# Reading a thioesterase surface through an antibody's loops

## The surface under the binder

The binder covers a patch where the edges of several strands meet a helix near the end of the target chain. The strands offer lysine, histidine and nonpolar side chains, while the helix mixes greasy residues with acidic ones. The target is 4-hydroxybenzoyl-CoA thioesterase, an enzyme that splits a thioester to release coenzyme A. The binder is an antibody Fv, a paired heavy and light variable domain.

Every structure and every change in binding described here is computed, taken from a prediction model's own scoring of the interface, and none is measured.

Target sequence: MAHEFKMQRRVEFAETDTAGIVHFSNFFRYMESAEHAFFRSLGLRVHSHSESKIGGWARVNAACTYKSPLRNEDLVDVHLIVREKRTKSFIYDAVFTKQEDGKSIEVAHGSMTTVCIKNRAGDDALEATAIPKEVDALIEAAPPELVAEFLASSGRG

Starting heavy and light chains: VH: QVQLQQPGAELVKPGASVKLSCKASGYTSTSGSMHWVKQRPGRGLEWIGRIFTPFGVTAYNEKFKSKATLQVDKPSSTAYMQLSSLTSEDSAVYYCARMDYSGSSTFVYWGQGTTLTVSS VL: QAVVTQESALTTSPGETVTLTCRSSTGAVTTSNFANWVQEKPDHLFTGLIGGTSNRFPGVPARFSGSLIGDKAALTITGGQTEDEAIYFCALLIGATRVFGGGTKLTVL

Backbone model:
Amino acid sequence: MAHEFKMQRRVEFAETDTAGIVHFSNFFRYMESAEHAFFRSLGLRVHSHSESKIGGWARVNAACTYKSPLRNEDLVDVHLIVREKRTKSFIYDAVFTKQEDGKSIEVAHGSMTTVCIKNRAGDDALEATAIPKEVDALIEAAPPELVAEFLASSGRG
Amino acid sequence: QVQLQQPGAELVKPGASVKLSCKASGYTSTSGSMHWVKQRPGRGLEWIGRIFTPFGVTAYNEKFKSKATLQVDKPSSTAYMQLSSLTSEDSAVYYCARMDYSGSSTFVYWGQGTTLTVSS
Amino acid sequence: QAVVTQESALTTSPGETVTLTCRSSTGAVTTSNFANWVQEKPDHLFTGLIGGTSNRFPGVPARFSGSLIGDKAALTITGGQTEDEAIYFCALLIGATRVFGGGTKLTVL
């Protein structure tokens, strides 16, 4: 079972602001893309299909703390961990780093909470539902010690 | 099976810097951290800090923040600790210890230590 | 600054059960301190035994077990053997740092 995912991406020009650094809001998109890549790496899709229903994941909370800027063309490493697995939800943490002169620079630390959802038949209402069996079988929470050290490194409470 | 290789000894002059190495072998874990520990006779063990080993995220004991710098070289699976502005108080045995995170378990493997002597 | 306290020395005999303890100055030890036990034998040979309070590492004999007893972390050696004569350190995660105890010298007579 998997509890973490690591990827690298290049900052695109369109993601930067007039100060020449990545606009803070793009870190939430970076976390979302990491979640999707995590699911793909397991042969899963964020949008799931079963019989006559289509499921998905809603973000109910997201936060990010910024430590160093990212600039156009920077290579950023994204380390996603599953902090917690609940009956209907996941809590993730993500740490963003870049390499400069052989040193690792911590750029940001993010978190997000996702809830498994479905549309009720016959209306547009969204309701929380249990994590699908195929996801539940492949994704686990990270070891508590890894989580504790991960959070302590970032300096977040 | 993880094995950690450290040089047996280093002799350096006061005021210099030194870079101690810890090469991991037998490694198959996708995630882990390398910890560094100082041992002086009669002083027990002191945790210096640790570094997560693909991306290099660090945490330090406050006592060592201005003394030690931790790095990793991903291609060689080698962790480094640089100690700056050496004094006789830095003479000690320095261990690396790797924590591997596999499934729900955490394992720790120790190197044999490097004896650092700071002498004029 | 947090202080982690261990017995300085304990004596046991082959076949007997002995328990080493690890106390924190900051409060009761819980699973959130991720108690780690390491054995030092002559020639500065360090071997990890227990991590995350109670997780025995591969290759470590089953006579070693980790637990919480009252407000302390504990290493129990059930049916101790002469080769268990060593110094045993515990380490606790306290805040963002790991803090080692002073070590317990175990003598097996």

Residues are numbered sequentially along each chain. In the starting model, heavy Arg50 and light Arg98 form salt bridges with target Glu149, and Arg98 also reaches target Glu145. Heavy Phe52 packs against target Leu146, Glu149 and Phe150. Heavy Phe55 lies over target Lys6, Asp77 and His79, and light Phe34 rests on target Pro144, Glu145 and Ala148.

## The acidic helix: Glu145 and Glu149

The first candidate carries three replacements: threonine in place of heavy Arg50, lysine in place of heavy Thr106, and histidine in place of light Arg98. Together they are predicted to diminish binding greatly, so the starting design remains the incumbent. Arg50 had bonded to Glu149 through both its charge and a hydrogen bond to that residue's backbone, and had also reached target Ser153. Arg98 had bridged both glutamates. The variant has no reliable modelled pose, so its new contacts can't be read. A likely factor is the loss of positive charge facing two acids, though the three changes can't be separated.

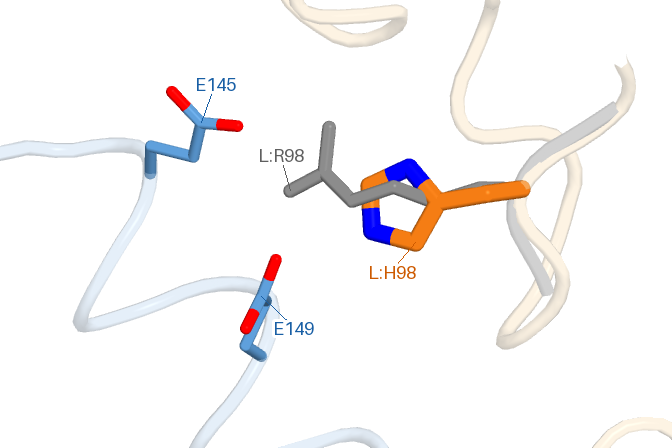
Light histidine in place of Arg98, laid onto the earlier design's pose, with target Glu145 and Glu149; the old side chain is gray, the new one orange and the target residues blue. In every panel, a dashed line is a polar contact in that particular model; only those that persist from model to model count as bonds in the text.

## Position 57 of CDR-H2

The next candidate puts threonine in place of heavy Val57, glutamate in place of heavy Asp100 and valine in place of light Ala35. Binding is predicted to stay about level, and the incumbent stands. Val57 only grazed the target, and Thr57 does no more, brushing Glu106 and Ser153. Positions 100 and 35 have no steady target contact before or after. Nearby, Phe55 swaps Lys6 for target Val95, while Arg50 loses its hydrogen bond to the Glu149 backbone. With such mixed shifts, the contacts don't single out a cause.

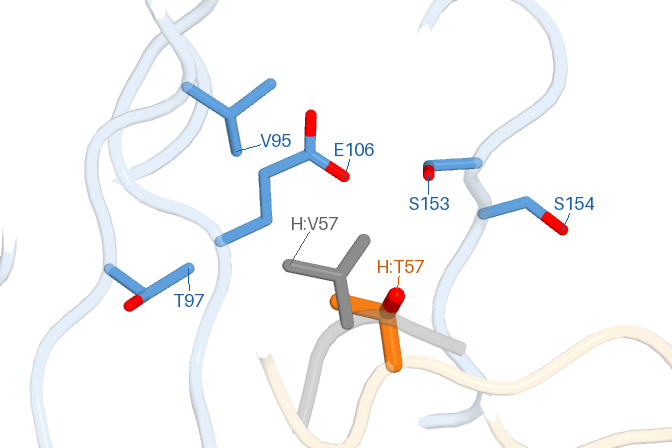
Heavy threonine in place of Val57, with target Val95, Thr97, Glu106, Ser153 and Ser154.

Now leucine in place of heavy Val57, alone. This is predicted to boost binding, and the candidate becomes the incumbent. Leu57 packs against target Val95, Glu106 and Ser153, where valine had made only light contact. Neighboring Phe55 also gains contacts with target Met7 and Val78. The probable reason is size: leucine offers more nonpolar surface than valine.

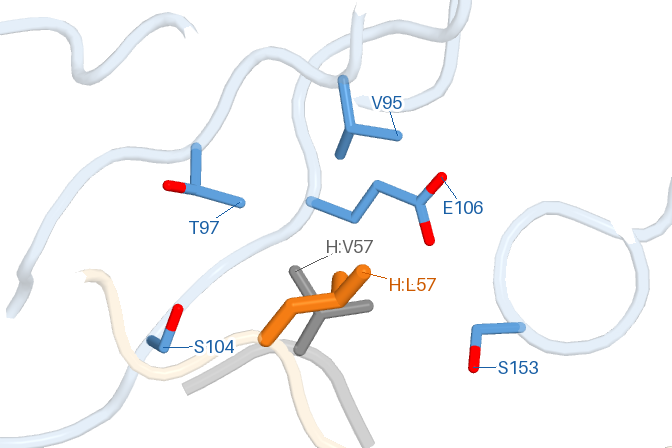
Heavy leucine in place of Val57, with target Val95, Thr97, Ser104, Glu106 and Ser153.

## Heavy and light loops around Leu146

Another triple follows: glutamine in place of heavy Gly32, leucine in place of heavy Phe52, and threonine in place of heavy Ser105. The set is predicted to boost binding and is carried forward as the incumbent. Leu52 keeps the packing on target Leu146 and Phe150 but gives up Glu149. Meanwhile Arg50 gains packing and a salt bridge with that same glutamate. Neither Gln32 nor Thr105 steadily touches the target. The smaller Leu52 may leave Arg50 freer to meet Glu149, but no single replacement can claim the gain.

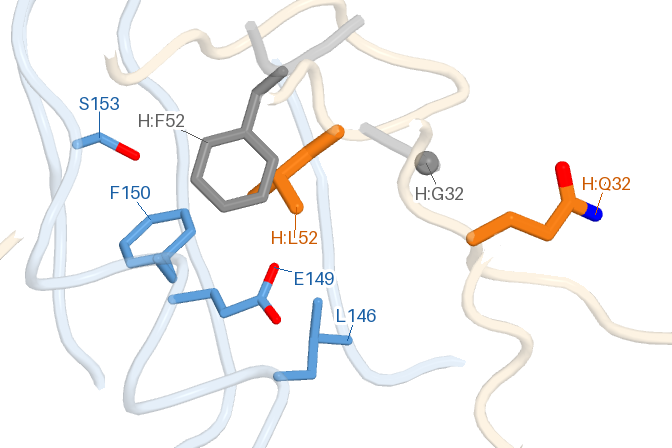
Heavy leucine in place of Phe52 and glutamine in place of Gly32, with target Leu146, Glu149, Phe150 and Ser153.

The following candidate combines proline in place of heavy Ser31, valine in place of heavy Ala59 and asparagine in place of light Phe34. It is predicted to diminish binding greatly, and the incumbent is kept. Ser31 had hydrogen bonds to target His3 and Glu4, Ala59 sat lightly against target Ala152 and Ser153, and Phe34 packed on Pro144, Glu145 and Ala148. No trustworthy pose emerges for the variant. Proline's side chain cannot hydrogen bond, and asparagine is far more polar than phenylalanine; either could contribute, but the trial doesn't say which matters.

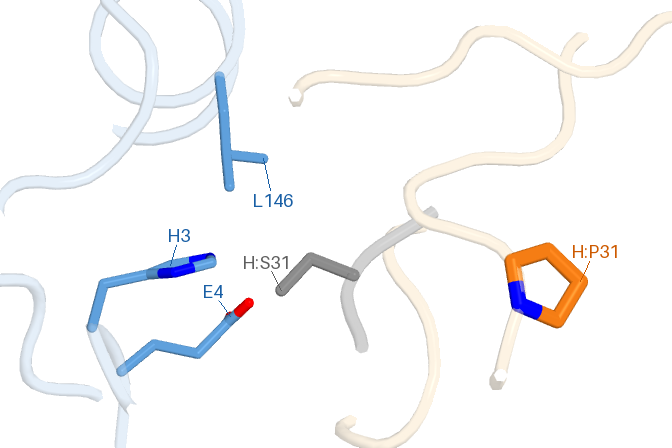
Heavy proline in place of Ser31, laid onto the earlier design's pose, with target His3, Glu4 and Leu146.

## The tip of CDR-H2 beside Glu4

Asparagine in place of heavy Pro54 comes next. It is predicted to boost binding and becomes the incumbent. Pro54 had no steady contact in the previous model, whereas Asn54 hydrogen bonds to target Glu4. Phe55 beside it also gains a backbone hydrogen bond to Lys6 and packing on Phe150. A neutral, polar side chain plausibly suits a spot next to an acid.

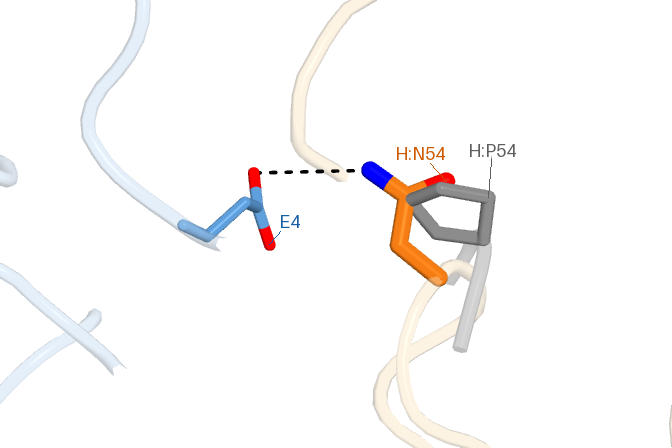
Heavy asparagine in place of Pro54, with target Glu4.

At the same position, glutamate in place of Asn54 is predicted to diminish binding, so asparagine stays in the incumbent. The hydrogen bond to Glu4 disappears, leaving only slight contact with Glu4 and Lys6, and Phe55 loses its backbone bond to Lys6. The likely trouble is like charge: one glutamate now faces another.

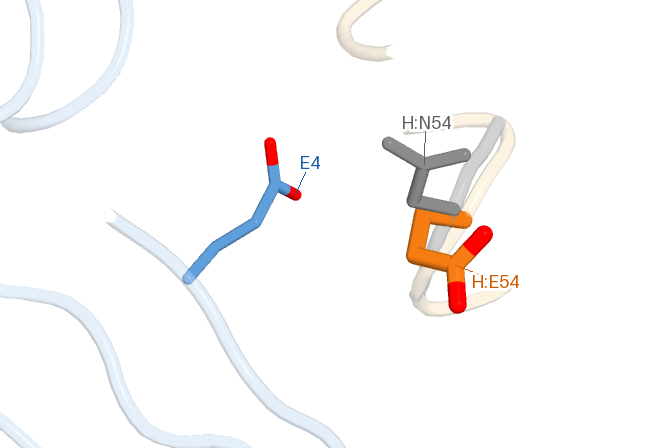
Heavy glutamate in place of Asn54, with target Glu4.

## Two aromatic positions: light 34 and heavy 55

On the light chain, tyrosine in place of Phe34 is predicted to leave binding about the same, and the incumbent is unchanged. Tyr34 packs on the same three residues as before, Pro144, Glu145 and Ala148. Keeping the aromatic ring probably preserves what matters, with the added hydroxyl making little difference.

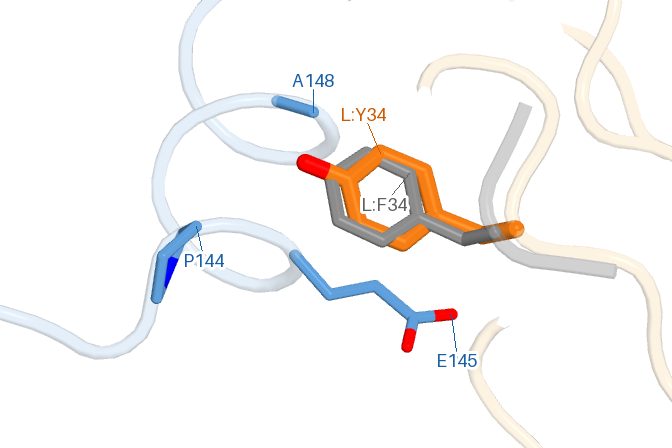
Light tyrosine in place of Phe34, with target Pro144, Glu145 and Ala148.

Across on the heavy chain, histidine in place of Phe55 is predicted to diminish binding greatly, and the incumbent holds. Phe55 had packed on Glu4, Lys6, His79 and Phe150, with a backbone hydrogen bond to Lys6. His55 shifts to His79, Val95 and Thr97, and its backbone bonds to target Ser104 instead. The disturbance spreads: Ser31 loses His3, Arg50 loses its packing on Glu149, and Leu52 loses Leu146. Histidine is smaller and more polar than phenylalanine, which may make it a poor anchor here.

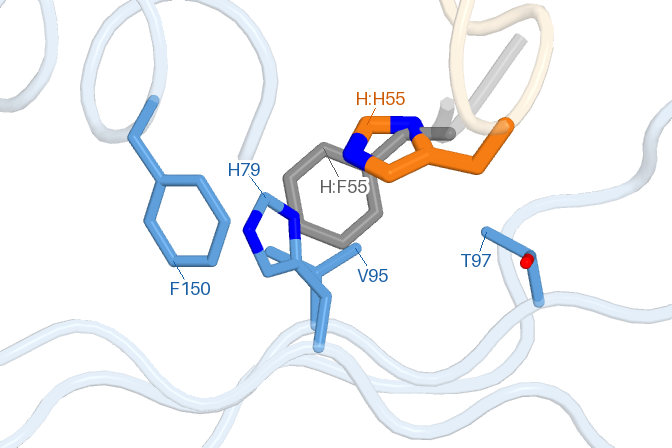
Heavy histidine in place of Phe55, with the old binder laid onto the new pose and target His79, Val95, Thr97 and Phe150.

## CDR-H3 beside Pro143 and Glu145

Leucine in place of heavy Gly103 is predicted to make little difference to binding, and the incumbent remains. Glycine had merely grazed target Pro143, while Leu103 packs firmly against it. The contacts don't explain why this extra packing brings no expected gain.

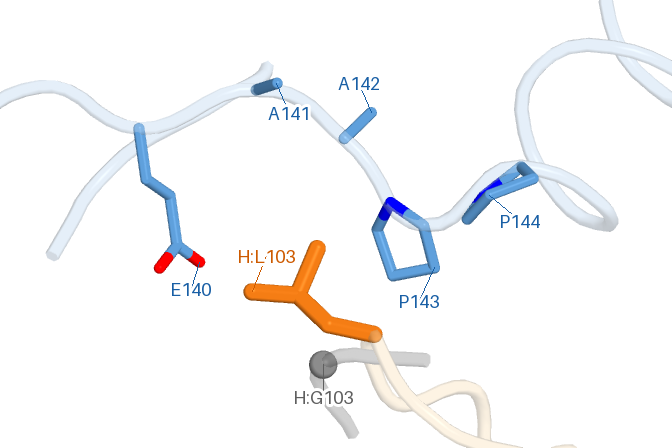
Heavy leucine in place of Gly103, with target Glu140, Ala141, Ala142, Pro143 and Pro144.

Proline in place of heavy Thr106 is also predicted to keep binding about level, again leaving the incumbent in place. Thr106 had a hydrogen bond and packing on Glu145; Pro106 only skims it. Arg98 on the light chain loses its salt bridge to Glu149, while heavy Met99 picks up packing on Glu145. That new contact may offset part of the loss, but the model doesn't settle the matter.

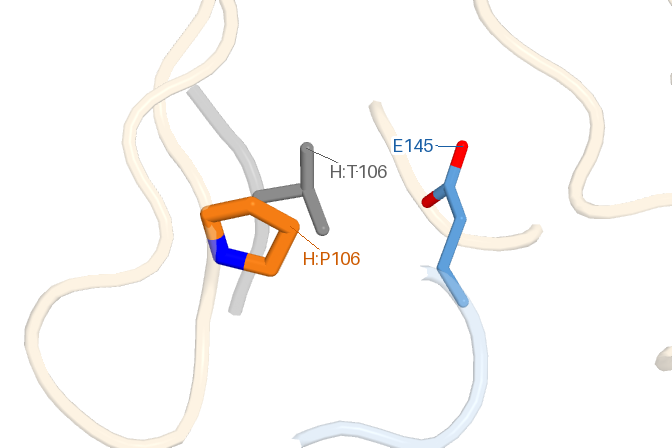
Heavy proline in place of Thr106, with target Glu145.

## Positions 57 and 34 revisited

Alanine in place of heavy Leu57 is predicted to diminish binding, so leucine is retained in the incumbent. Leu57 had packed on His79, Val95, Phe150 and Ser153; Ala57 makes no steady contact at all. Leu52 and Phe55 both lose Phe150 as well. Alanine's side chain is probably too small to fill the space.

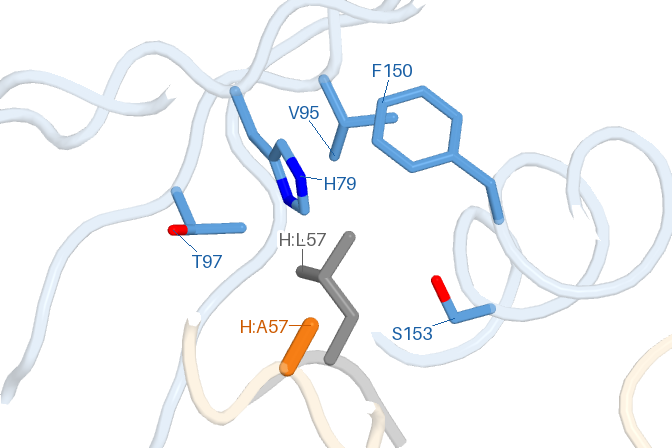
Heavy alanine in place of Leu57, with target His79, Val95, Thr97, Phe150 and Ser153.

Isoleucine in place of light Phe34 is likewise predicted to diminish binding, and the incumbent carries on. Ile34 still packs on Glu145 and Ala148 but loses Pro144. Set beside the tyrosine result, this suggests that an aromatic ring, rather than greasiness alone, is useful here.

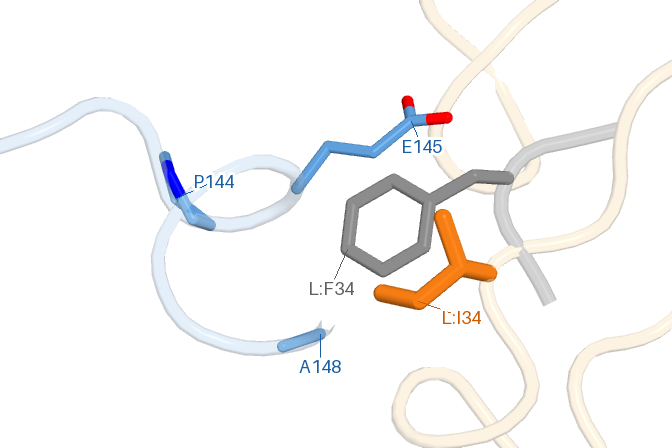
Light isoleucine in place of Phe34, with target Pro144, Glu145 and Ala148.

## Position 52 and its neighbors

One candidate joins isoleucine in place of heavy Leu52, glycine in place of heavy Tyr101 and arginine in place of heavy Gly103. It is predicted to diminish binding greatly, and the incumbent stays. Ile52 keeps Leu146 but loses Glu149 and Phe150. Tyr101 had packed on Pro143, Glu145 and Leu146, and Gly101 touches nothing steadily; nor does Arg103. Losing the tyrosine side chain removes much contact surface, though its share of the damage can't be isolated.

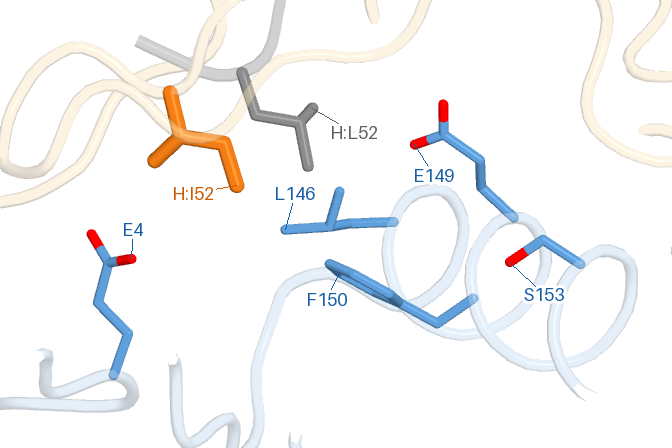
Heavy isoleucine in place of Leu52, with target Glu4, Leu146, Glu149, Phe150 and Ser153.

Finally, tyrosine in place of heavy Leu52, alone, is predicted to diminish binding greatly, and the incumbent is not displaced. Tyr52 still packs on Leu146 and Phe150, but Arg50 loses its packing on Glu149 and its hydrogen bonds to that residue's backbone and to Ser153. Tyrosine is bulkier and more polar than leucine, which may upset its neighbor. An aromatic ring isn't excluded outright, since Phe52 coexisted with these Arg50 hydrogen bonds in the starting model.

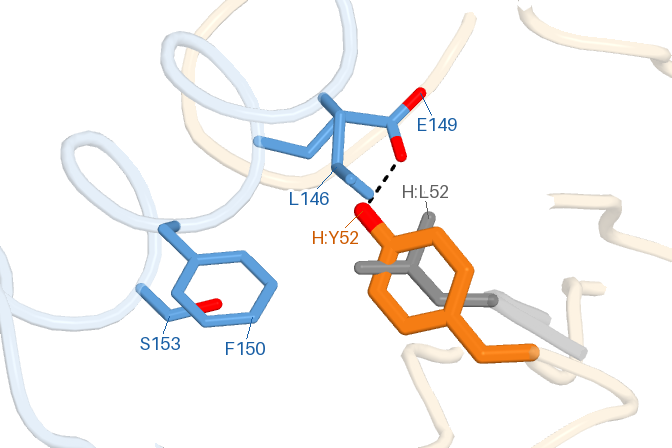
Heavy tyrosine in place of Leu52, with target Leu146, Glu149, Phe150 and Ser153.

## The best design

The overall best is the incumbent that took asparagine at heavy position 54. It also carries Gln32, Leu52, Leu57 and Thr105 on the heavy chain, with the light chain unchanged. Its binding is predicted to be far better than the starting design's.

Final heavy and light chains: VH: QVQLQQPGAELVKPGASVKLSCKASGYTSTSQSMHWVKQRPGRGLEWIGRILTNFGLTAYNEKFKSKATLQVDKPSSTAYMQLSSLTSEDSAVYYCARMDYSGSTTFVYWGQGTTLTVSS VL: QAVVTQESALTTSPGETVTLTCRSSTGAVTTSNFANWVQEKPDHLFTGLIGGTSNRFPGVPARFSGSLIGDKAALTITGGQTEDEAIYFCALLIGATRVFGGGTKLTVL

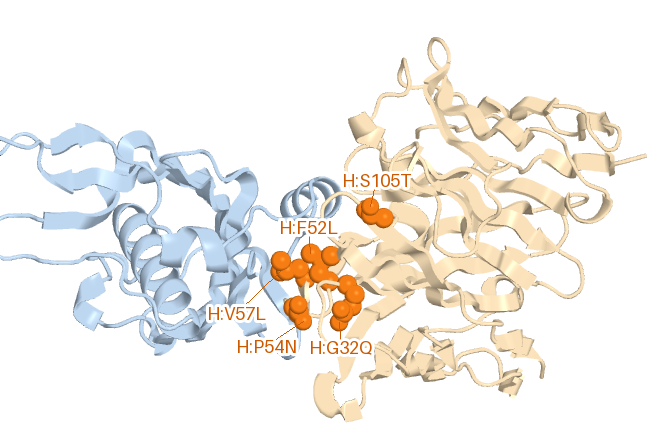
The whole final complex, with the target pale blue, the binder pale orange and the side chains that differ from the start shown as orange spheres.

## What this target wants from a binder

The predictions favor a CDR-H2 that is greasy at its core and polar at its tip. Heavy position 57 needs a nonpolar side chain with leucine's reach; alanine is too small. Position 55 wants phenylalanine, not histidine. Position 54 suits neutral, polar asparagine beside Glu4, where glutamate should be avoided. Position 52 does well with leucine and poorly with tyrosine; the case against isoleucine rests on a combined trial.

Against Glu145 and Glu149, the models favor keeping arginine at heavy 50 and light 98, though these were only changed together. Light position 34 wants an aromatic ring, either phenylalanine or tyrosine. Heavy Ser31 and Tyr101 make contacts worth preserving, but their replacements were never tested alone. Heavy positions 103 and 106 look more forgiving, since single changes there barely moved the predicted binding.